The target was a response regulatory domain-containing protein from Burkholderiaceae: MTRRVSLDDETEFAIWKRRSAVQPTLSRRVLVAHRDKAIGESLVLLLSLKGYEAIYAADLPKVKSFMNRWKPHAILLDTRLDSASDYQFTRAVRADPSNADLLLLAMSNLWPLDPIGSLKQGGFDGHCRRPCSLWRVADILEGYFAGA

The starting design was a 69-residue minibinder: SKHKKPSIKEKLRVLIELKEKVKEYIEERGKQKDDDDNKDDFIDLKWLLDNVFELVEELLEQEEKEEEE

Here is the predicted structure of the unmutated complex.
């Protein structure tokens, strides 16, 4: 029996809620929110090579601005941007029904460890421990956009 | 969107940009006095370098396929 992504070994990677893009995939918009500019912009560059339209946000006000203006289909969020507030921002985003189809993925901290329960309660659909493998991120995104 | 498989040139351009991001990361961390709120600097640098090497491997594989007529 093959190991499932969201099963007993959630430490490094897990998907707790599958979502699918609602609209045709003419544009695959991914917002990368990361505390470190060089890392976030590198992920944007790598995602662009895989056919995604990606942009970088350094902080939560910028994330909110892009959510309103650019309307990403998916957000990869560095948990360090919202963990101190117990994910107040992410909880609010998930509570808004207009974001029901938005994919929210945590780029979670390995040291100190972000507790899995906190990530689930924060409203994330899944997580990948930083540093997030590009292949794993791409697999999640491919499943999300292809499921439409 | 009409994005197809990226060309060798596109991958090389991204590789050059990634090299600059590695430099930026190292310089920024060198300015920080003691990395006082995070201890994952080596993990991030390794991630950057791993992606650089992966892209180099992709370029080599793509060049080999394009040489096969």
């Amino acid at each position: 029996m093959t190991r499932r992504v969201s099963l007993d070994d959630e430490t490094e990677f897990a998907i707790w809620k599958r979502r699918s893009a609602v609209q045709p995939t003419l544009s695959r918009r991914v917002l990368v929110a990361h505390r470190d500019k060089a890392i976030g912009e590198s992920l944007v560059l790598l995602l662009s090579l895989k056919g995604y339209e990606a942009i970088y946000a350094a902080d939560l006000p910028k994330v909110k601005s892009f959510m309103n203006r650019w309307k990403p289909h998916a957000i990869l969020l560095d948990t360090r941007l919202d963990s101190a507030s117990d994910y107040q921002f992410t909880r609010a985003v998930r509570a808004d029904p207009s974001n029901a189809d938005l994919l929210l993925l945590a780029m979670s901290n390995l040291w100190p460890l972000d507790p899995i329960g906190s990530l689930k309660q924060g409203g994330f659909d899944g997580h990948c421990r930083r540093p997030c493998s590009l292949w794993r991120v791409a697999d999640i995104l491919e499943g999300y956009f292809a499921g439409a | 969107s009409k994005h197809k498989k990226p060309s060798i040139k596109e991958k090389l351009r991204v590789l050059i940009e990634l090299k600059e991001k590695v430099k930026e990361y190292i310089e920024e961390r060198g300015k920080q006095k003691d990395d006082d709120d995070n201890k994952d600097d080596f993990i991030d640098l390794k991630w950057l370098l791993d992606n650089v090497f992966e892209l180099v491997e992709e370029l080599l594989e793509q060049e080999e396929k394009e040489e096969e007529e």

The site centred on a largely hydrophobic helical face of the target, formed by Ala38, Ile39, Ser42, Leu43, Leu45, Leu46 and Leu49. Beside it lay a charged patch (Arg35, Asp36, Arg80 and Arg130) and the segment from Pro131 to Trp135. The binder engaged this surface with two helices. The first laid Val14 and Leu18 against the target's leucines, while the second directed aspartates toward its arginines and placed Trp47 between the helical face and target Pro131. All structures and binding outcomes described here were computed, not measured.

The first variant carried the binder mutations Y25F and R29L and was predicted to impair binding. Phenylalanine kept the tyrosine's contacts with target Asp36, Ala38 and Ile39, but leucine could not replace the arginine's salt bridge to Asp36. Binder Asp37 also lost its bridge to target Arg35, suggesting that the cost was electrostatic.

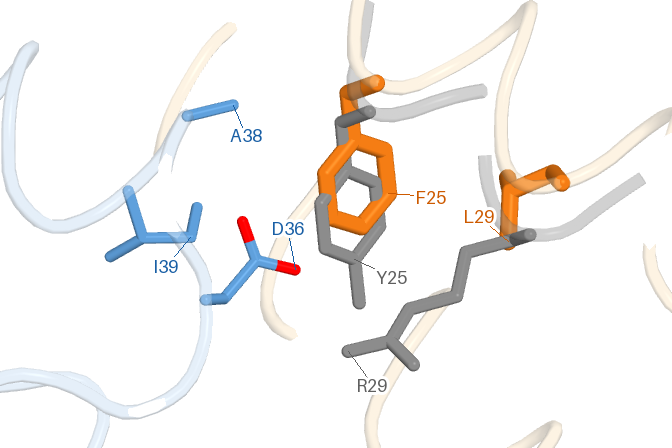
Y25F and R29L beside target Asp36, Ala38 and Ile39, with old side chains gray, new ones orange and target residues blue. In every panel, a dashed line is a polar contact in that particular model; the discussion ignores those that don't recur across predictions.

With K11P and V14W, predicted affinity decreased sharply. Both original residues had rested on target Leu49, the valine also on Leu45, and the variant could not be placed reliably. Proline may have disrupted the first helix, or tryptophan may have been too bulky.

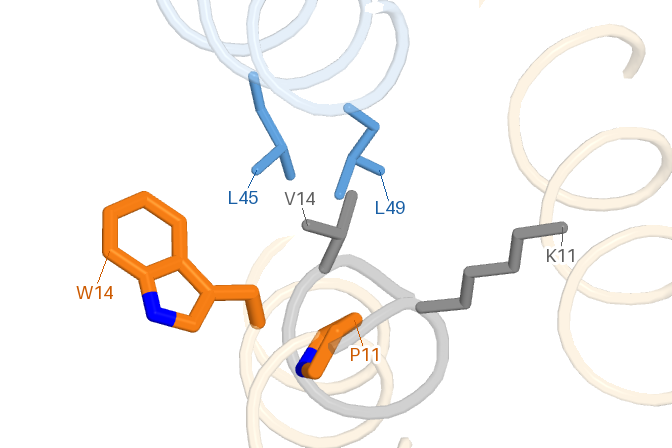
V14W and K11P near target Leu45 and Leu49.

Combining K21L, Y25D and R29K was predicted to be very damaging, and no dependable complex emerged. The mutations removed the lysine that paired with target Glu41 and put a carboxylate where tyrosine had met target Asp36, plausibly a poor match for these acidic neighbours.

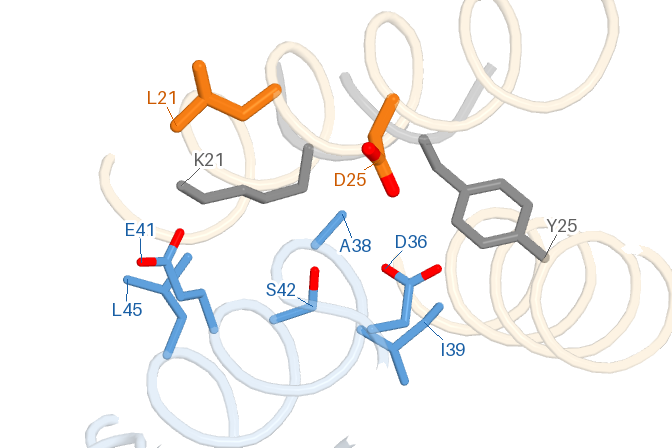
K21L and Y25D laid onto the earlier pose, near target Asp36, Ala38, Ile39 and Glu41.

H3F with Y25N was predicted to be tolerated, without a gain. Binder position 3 lost its contact with target Gly51, and the smaller Asn25 only grazed target Ala38. The binder shifted, bringing its Leu15 onto target Leu49, which may have compensated.

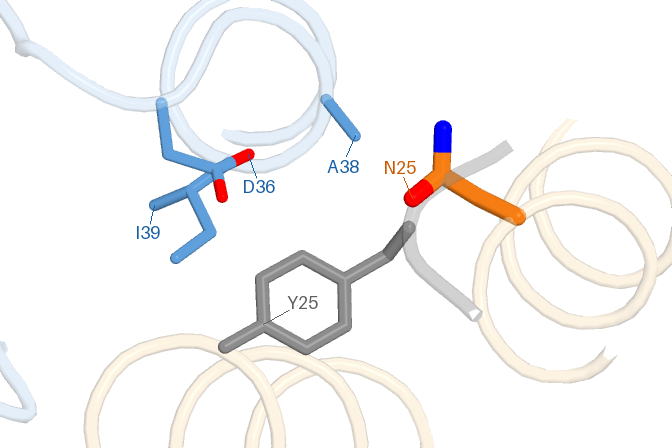
Y25N beside target Asp36, Ala38 and Ile39.

Computed binding went up with E17Q and D36V. Binder Gln17 lay against target Leu45 as the glutamate had, and binder position 36 made no persistent contact before or after. The contacts therefore did not explain the gain. This variant became the current lead, and both mutations were carried forward.

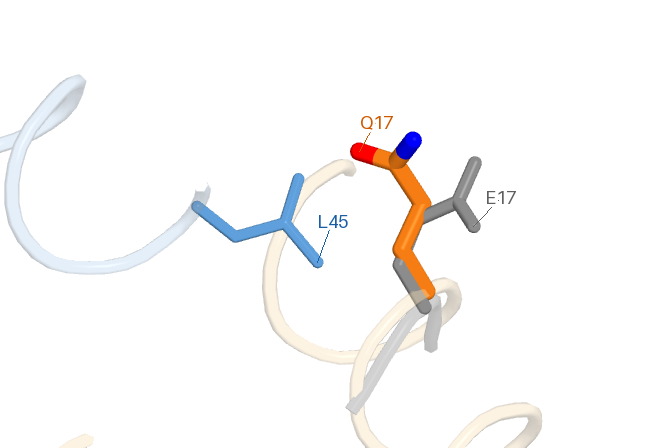
E17Q next to target Leu45.

The predicted effect of adding S1N, D40S and L55F was strongly negative. In the current lead, Ser1 had no steady partner, Asp40 paired with target Arg80, and Leu55 touched target Leu49. Losing the salt bridge may have mattered, but the model was too uncertain to separate the causes.

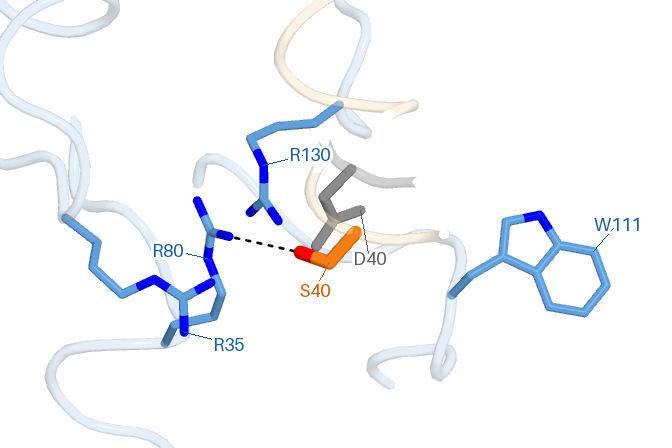
D40S among target Arg35, Arg80, Trp111 and Arg130.

K21F and R29Y together were predicted to impair binding severely, leaving no credible binding mode. The aromatic rings replaced two cations that had bridged to target Glu41 and Asp36, so the first helix probably lost electrostatic anchoring.

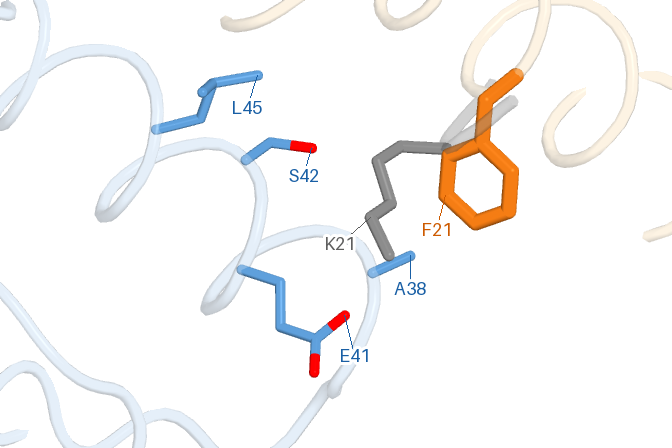
K21F near target Ala38, Glu41, Ser42 and Leu45.

A variant bearing I43F, W47Q and L48I was predicted to improve binding. Binder Trp47 had reached across target Ile39, Ser42, Leu43, Leu46 and Pro131 and hydrogen-bonded to the Cys132 backbone. The slimmer glutamine lay along target Pro131, Cys132 and Ser133. Binder position 48 added target Ser42 and Leu43 to its Ile39 contact, while Phe43 stayed on target Pro131. The pose shifted, suggesting that the exchange of bulk let the second helix settle differently. All three mutations entered the current lead.

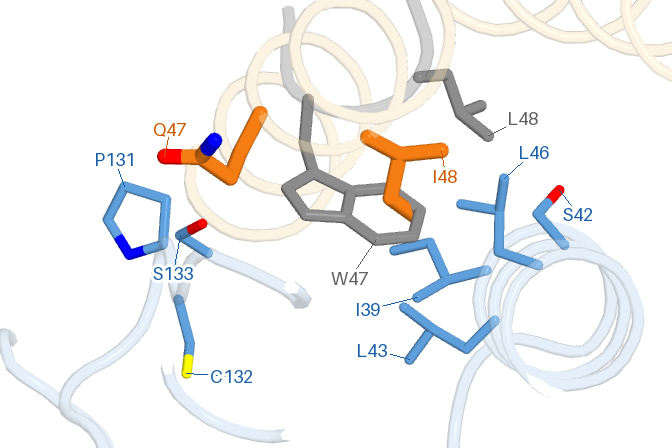
W47Q and L48I with target Ile39, Ser42, Leu43, Leu46 and Pro131 to Ser133.

D44E, Q47W and L55V sent computed binding steeply down. Binder Asp44 had paired with target Arg130, Gln47 had followed the target's Pro131 loop, and Leu55 had touched target Leu49 and Trp135. No trustworthy pose remained. Tryptophan may no longer have fitted the repacked interface, and valine may have been too short.

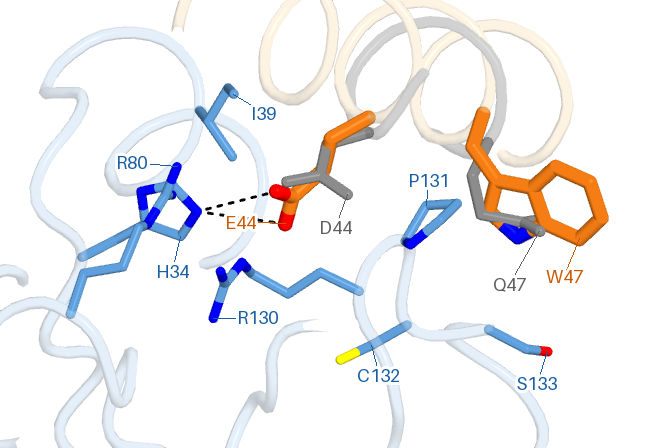
D44E and Q47W near target Ile39 and Arg130 to Ser133.

The pair L18Y and I48Y was predicted to be highly damaging. Binder position 18 gave up target Ser42, Leu45 and Leu46 for a glancing contact with Ala38, and position 48 exchanged target Ser42 and Leu43 for Ala38. The binder moved, drawing its Lys11 and Leu15 off target Leu49. The two rings apparently did not fit where aliphatic side chains had.

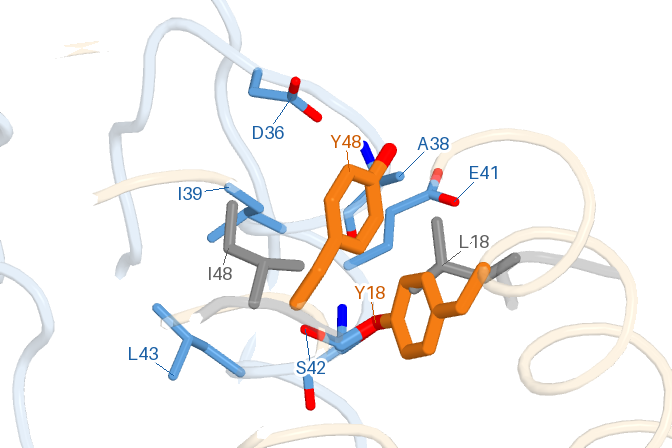
I48Y and L18Y near target Ala38, Ile39, Ser42 and Leu43, with the old binder laid onto the new pose.

For K11L with L18F, predicted affinity decreased greatly, and the binder's placement became uncertain. Its Lys11 had lain on target Leu49 and its Leu18 on target Ser42, Leu45 and Leu46. Crowding by a ring at position 18 was again plausible, although the lysine mutation could have contributed.

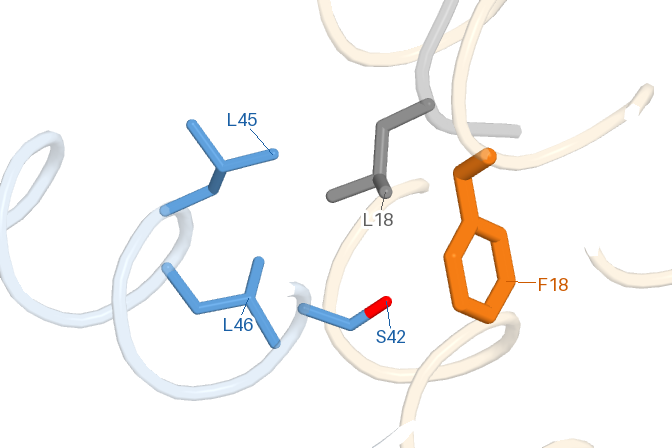
L18F against target Ser42, Leu45 and Leu46.

L15Q, L18F and D37E had a strongly negative predicted effect and yielded no convincing complex. Besides enlarging binder position 18, they made a hydrophobic partner of target Leu49 polar and lengthened the acid paired with target Arg35. Any of these changes might have unsettled the fit.

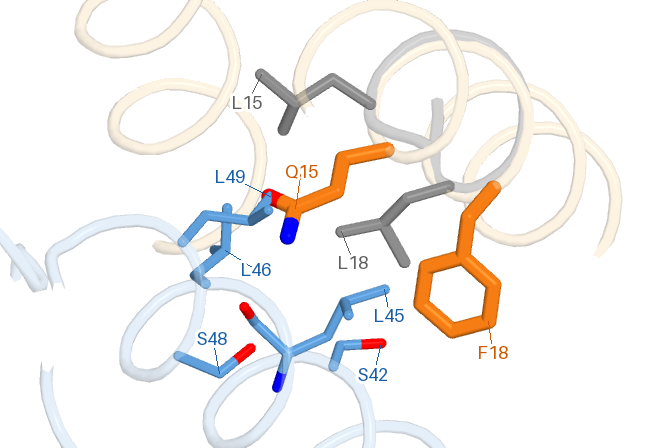
L18F and L15Q laid onto the earlier pose, near target Ser42, Leu45, Leu46 and Leu49.

Pairing D40S with D44E was predicted to be advantageous. Binder Asp40 by now only brushed the target, whereas serine hydrogen-bonded to target Arg130. At position 44, glutamate gave up the salt bridge to that arginine but kept the packing, hydrogen-bonded to target His34 and reached Pro131, presumably through its extra methylene. Binder Asp37 and Asp41 gained bridges to target Arg80 and Arg35, respectively. Both mutations joined the current lead. Each had earlier appeared in a much poorer variant, a reminder that a combination's outcome need not apply to its members.

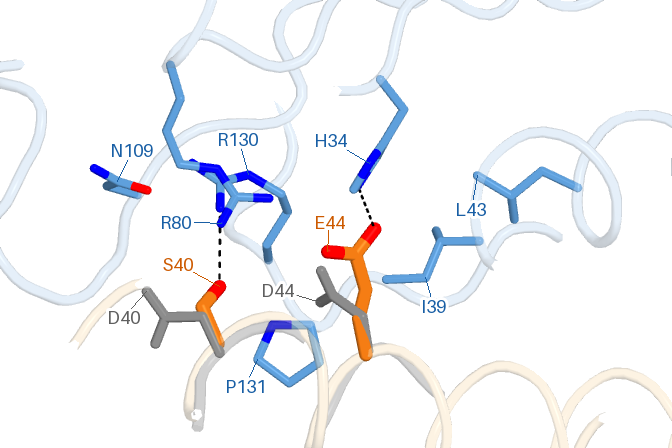
D44E and D40S among target His34, Ile39, Arg80, Arg130 and Pro131.

K11M, L18A and Q47E were predicted to impair binding greatly. Binder Met11 and Ala18 no longer held the target's leucines, and Glu47 kept target Pro131 and Ser133 but lost Cys132. The bridge from binder Glu58 to target Lys50 also disappeared. Reduced hydrophobic packing along the first helix was a likely contributor.

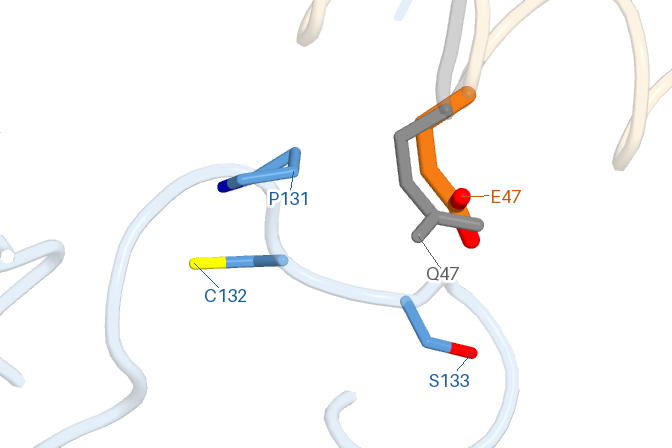
Q47E beside target Pro131, Cys132 and Ser133.

With K11Y, Y25W and E44K, computed binding went far down and no reliable arrangement was found. Larger side chains replaced those on target Leu49 and Ala38, while the charge reversal removed the carboxylate bonded to target His34. Lysine may also have been repelled by target Arg130.

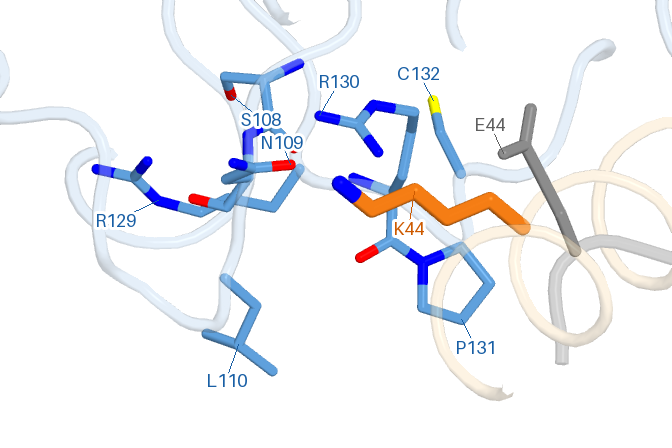
E44K laid onto the earlier pose, near target Asn109, Arg129, Arg130 and Pro131.

S1N with R29Y was predicted to be very damaging. Binder position 1 still had no steady contact, Tyr29 replaced the salt bridge to target Asp36 with a hydrogen bond and packing, and binder Gln47 lost target Cys132. These modest changes did not readily explain so large a decline.

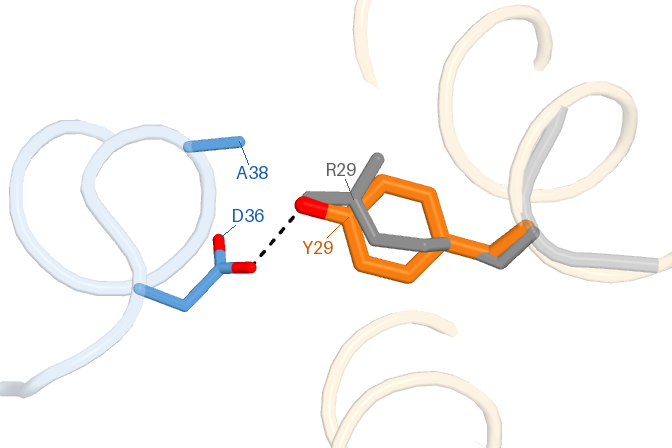
R29Y beside target Asp36 and Ala38.

R29M, E44Q and Q47R left predicted affinity essentially unchanged. The salt bridge to target Asp36 and the hydrogen bond to target His34 were lost, but binder Gln44 and Arg47 bonded to the target backbone at Cys132 and Pro131, respectively. These bonds, with new ones to target Arg35 and Arg80, may have offset the losses. The current lead was retained.

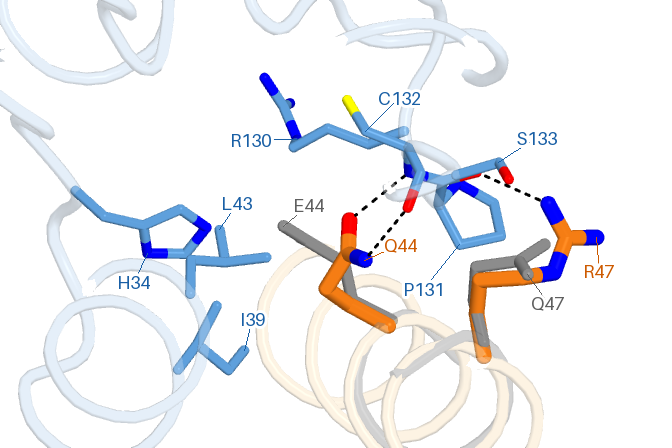
E44Q and Q47R near target His34, Ile39 and Arg130 to Ser133.

The predicted effect of Y25N, S40E and L55M was negative. Binder Met55 lay on target Leu46, Leu49 and Lys50 but left Trp135, and Asn25 scarcely reached target Ala38. Binder Glu40 lost the serine's hydrogen bond to target Arg130 without forming a salt bridge, suggesting that opposite charge was of little use without suitable geometry.

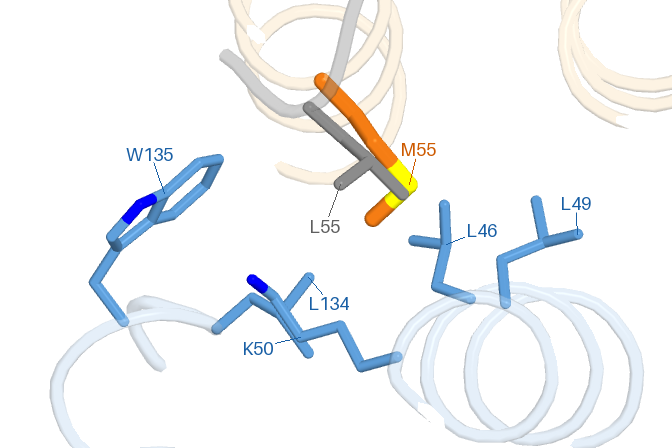
L55M among target Leu46, Leu49, Lys50, Leu134 and Trp135.

N51D and L55F were predicted to be tolerated but brought no advantage. Binder Phe55 added target Leu46, Lys50 and Leu134 to the leucine's contacts. Binder Asp51 kept the hydrogen bond to the target's Leu134 backbone but lost those to Ser133 and Trp135. Broader packing may have balanced poorer hydrogen bonding.

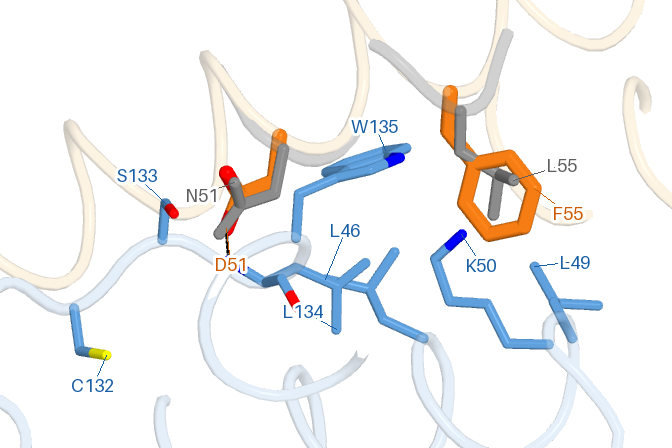
N51D and L55F near target Leu46, Leu49, Lys50 and Ser133 to Trp135.

The best design carried E17Q, D36V, D40S, I43F, D44E, W47Q and L48I, and was predicted to bind far better than the start, through a confidently modelled interface: SKHKKPSIKEKLRVLIQLKEKVKEYIEERGKQKDDVDNKSDFFELKQILDNVFELVEELLEQEEKEEEE

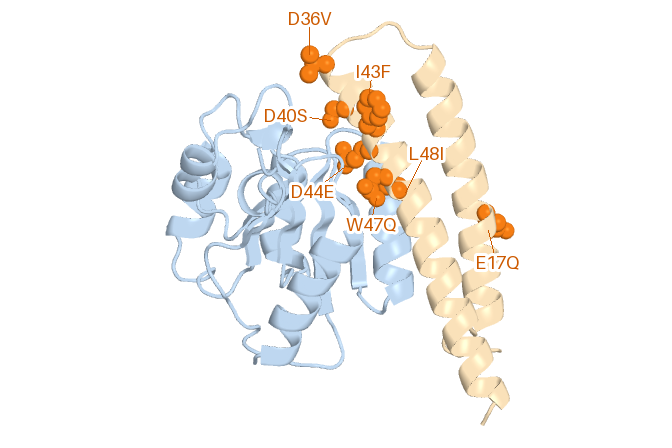
The final complex, with the target pale blue, the binder pale orange and side chains that differ from the start as orange spheres.

The predictions favored a binder that covered the target's helical face with medium-sized aliphatic side chains: Val14, Leu15 and Leu18 on the first helix, flanked by Lys11, and Ile48, Val52 and Leu55 on the second. Around this core, they favored well-placed polar groups. Binder Ser40 and Glu44 hydrogen-bonded to target Arg130 and His34, while binder Gln47 and Asn51, alongside the ring of Phe43, followed the target from Pro131 to Trp135. Acids at binder positions 37, 41 and 58 matched the target's basic residues, and binder Arg29 matched target Asp36, although one variant did without that bridge.

The predictions disfavored variants that replaced binder Lys11, gave position 18 a ring or an alanine, put tyrosine at 29 or 48, or reversed the charge at 44. Because every mutation was tested with others, these preferences remained inferences from combinations.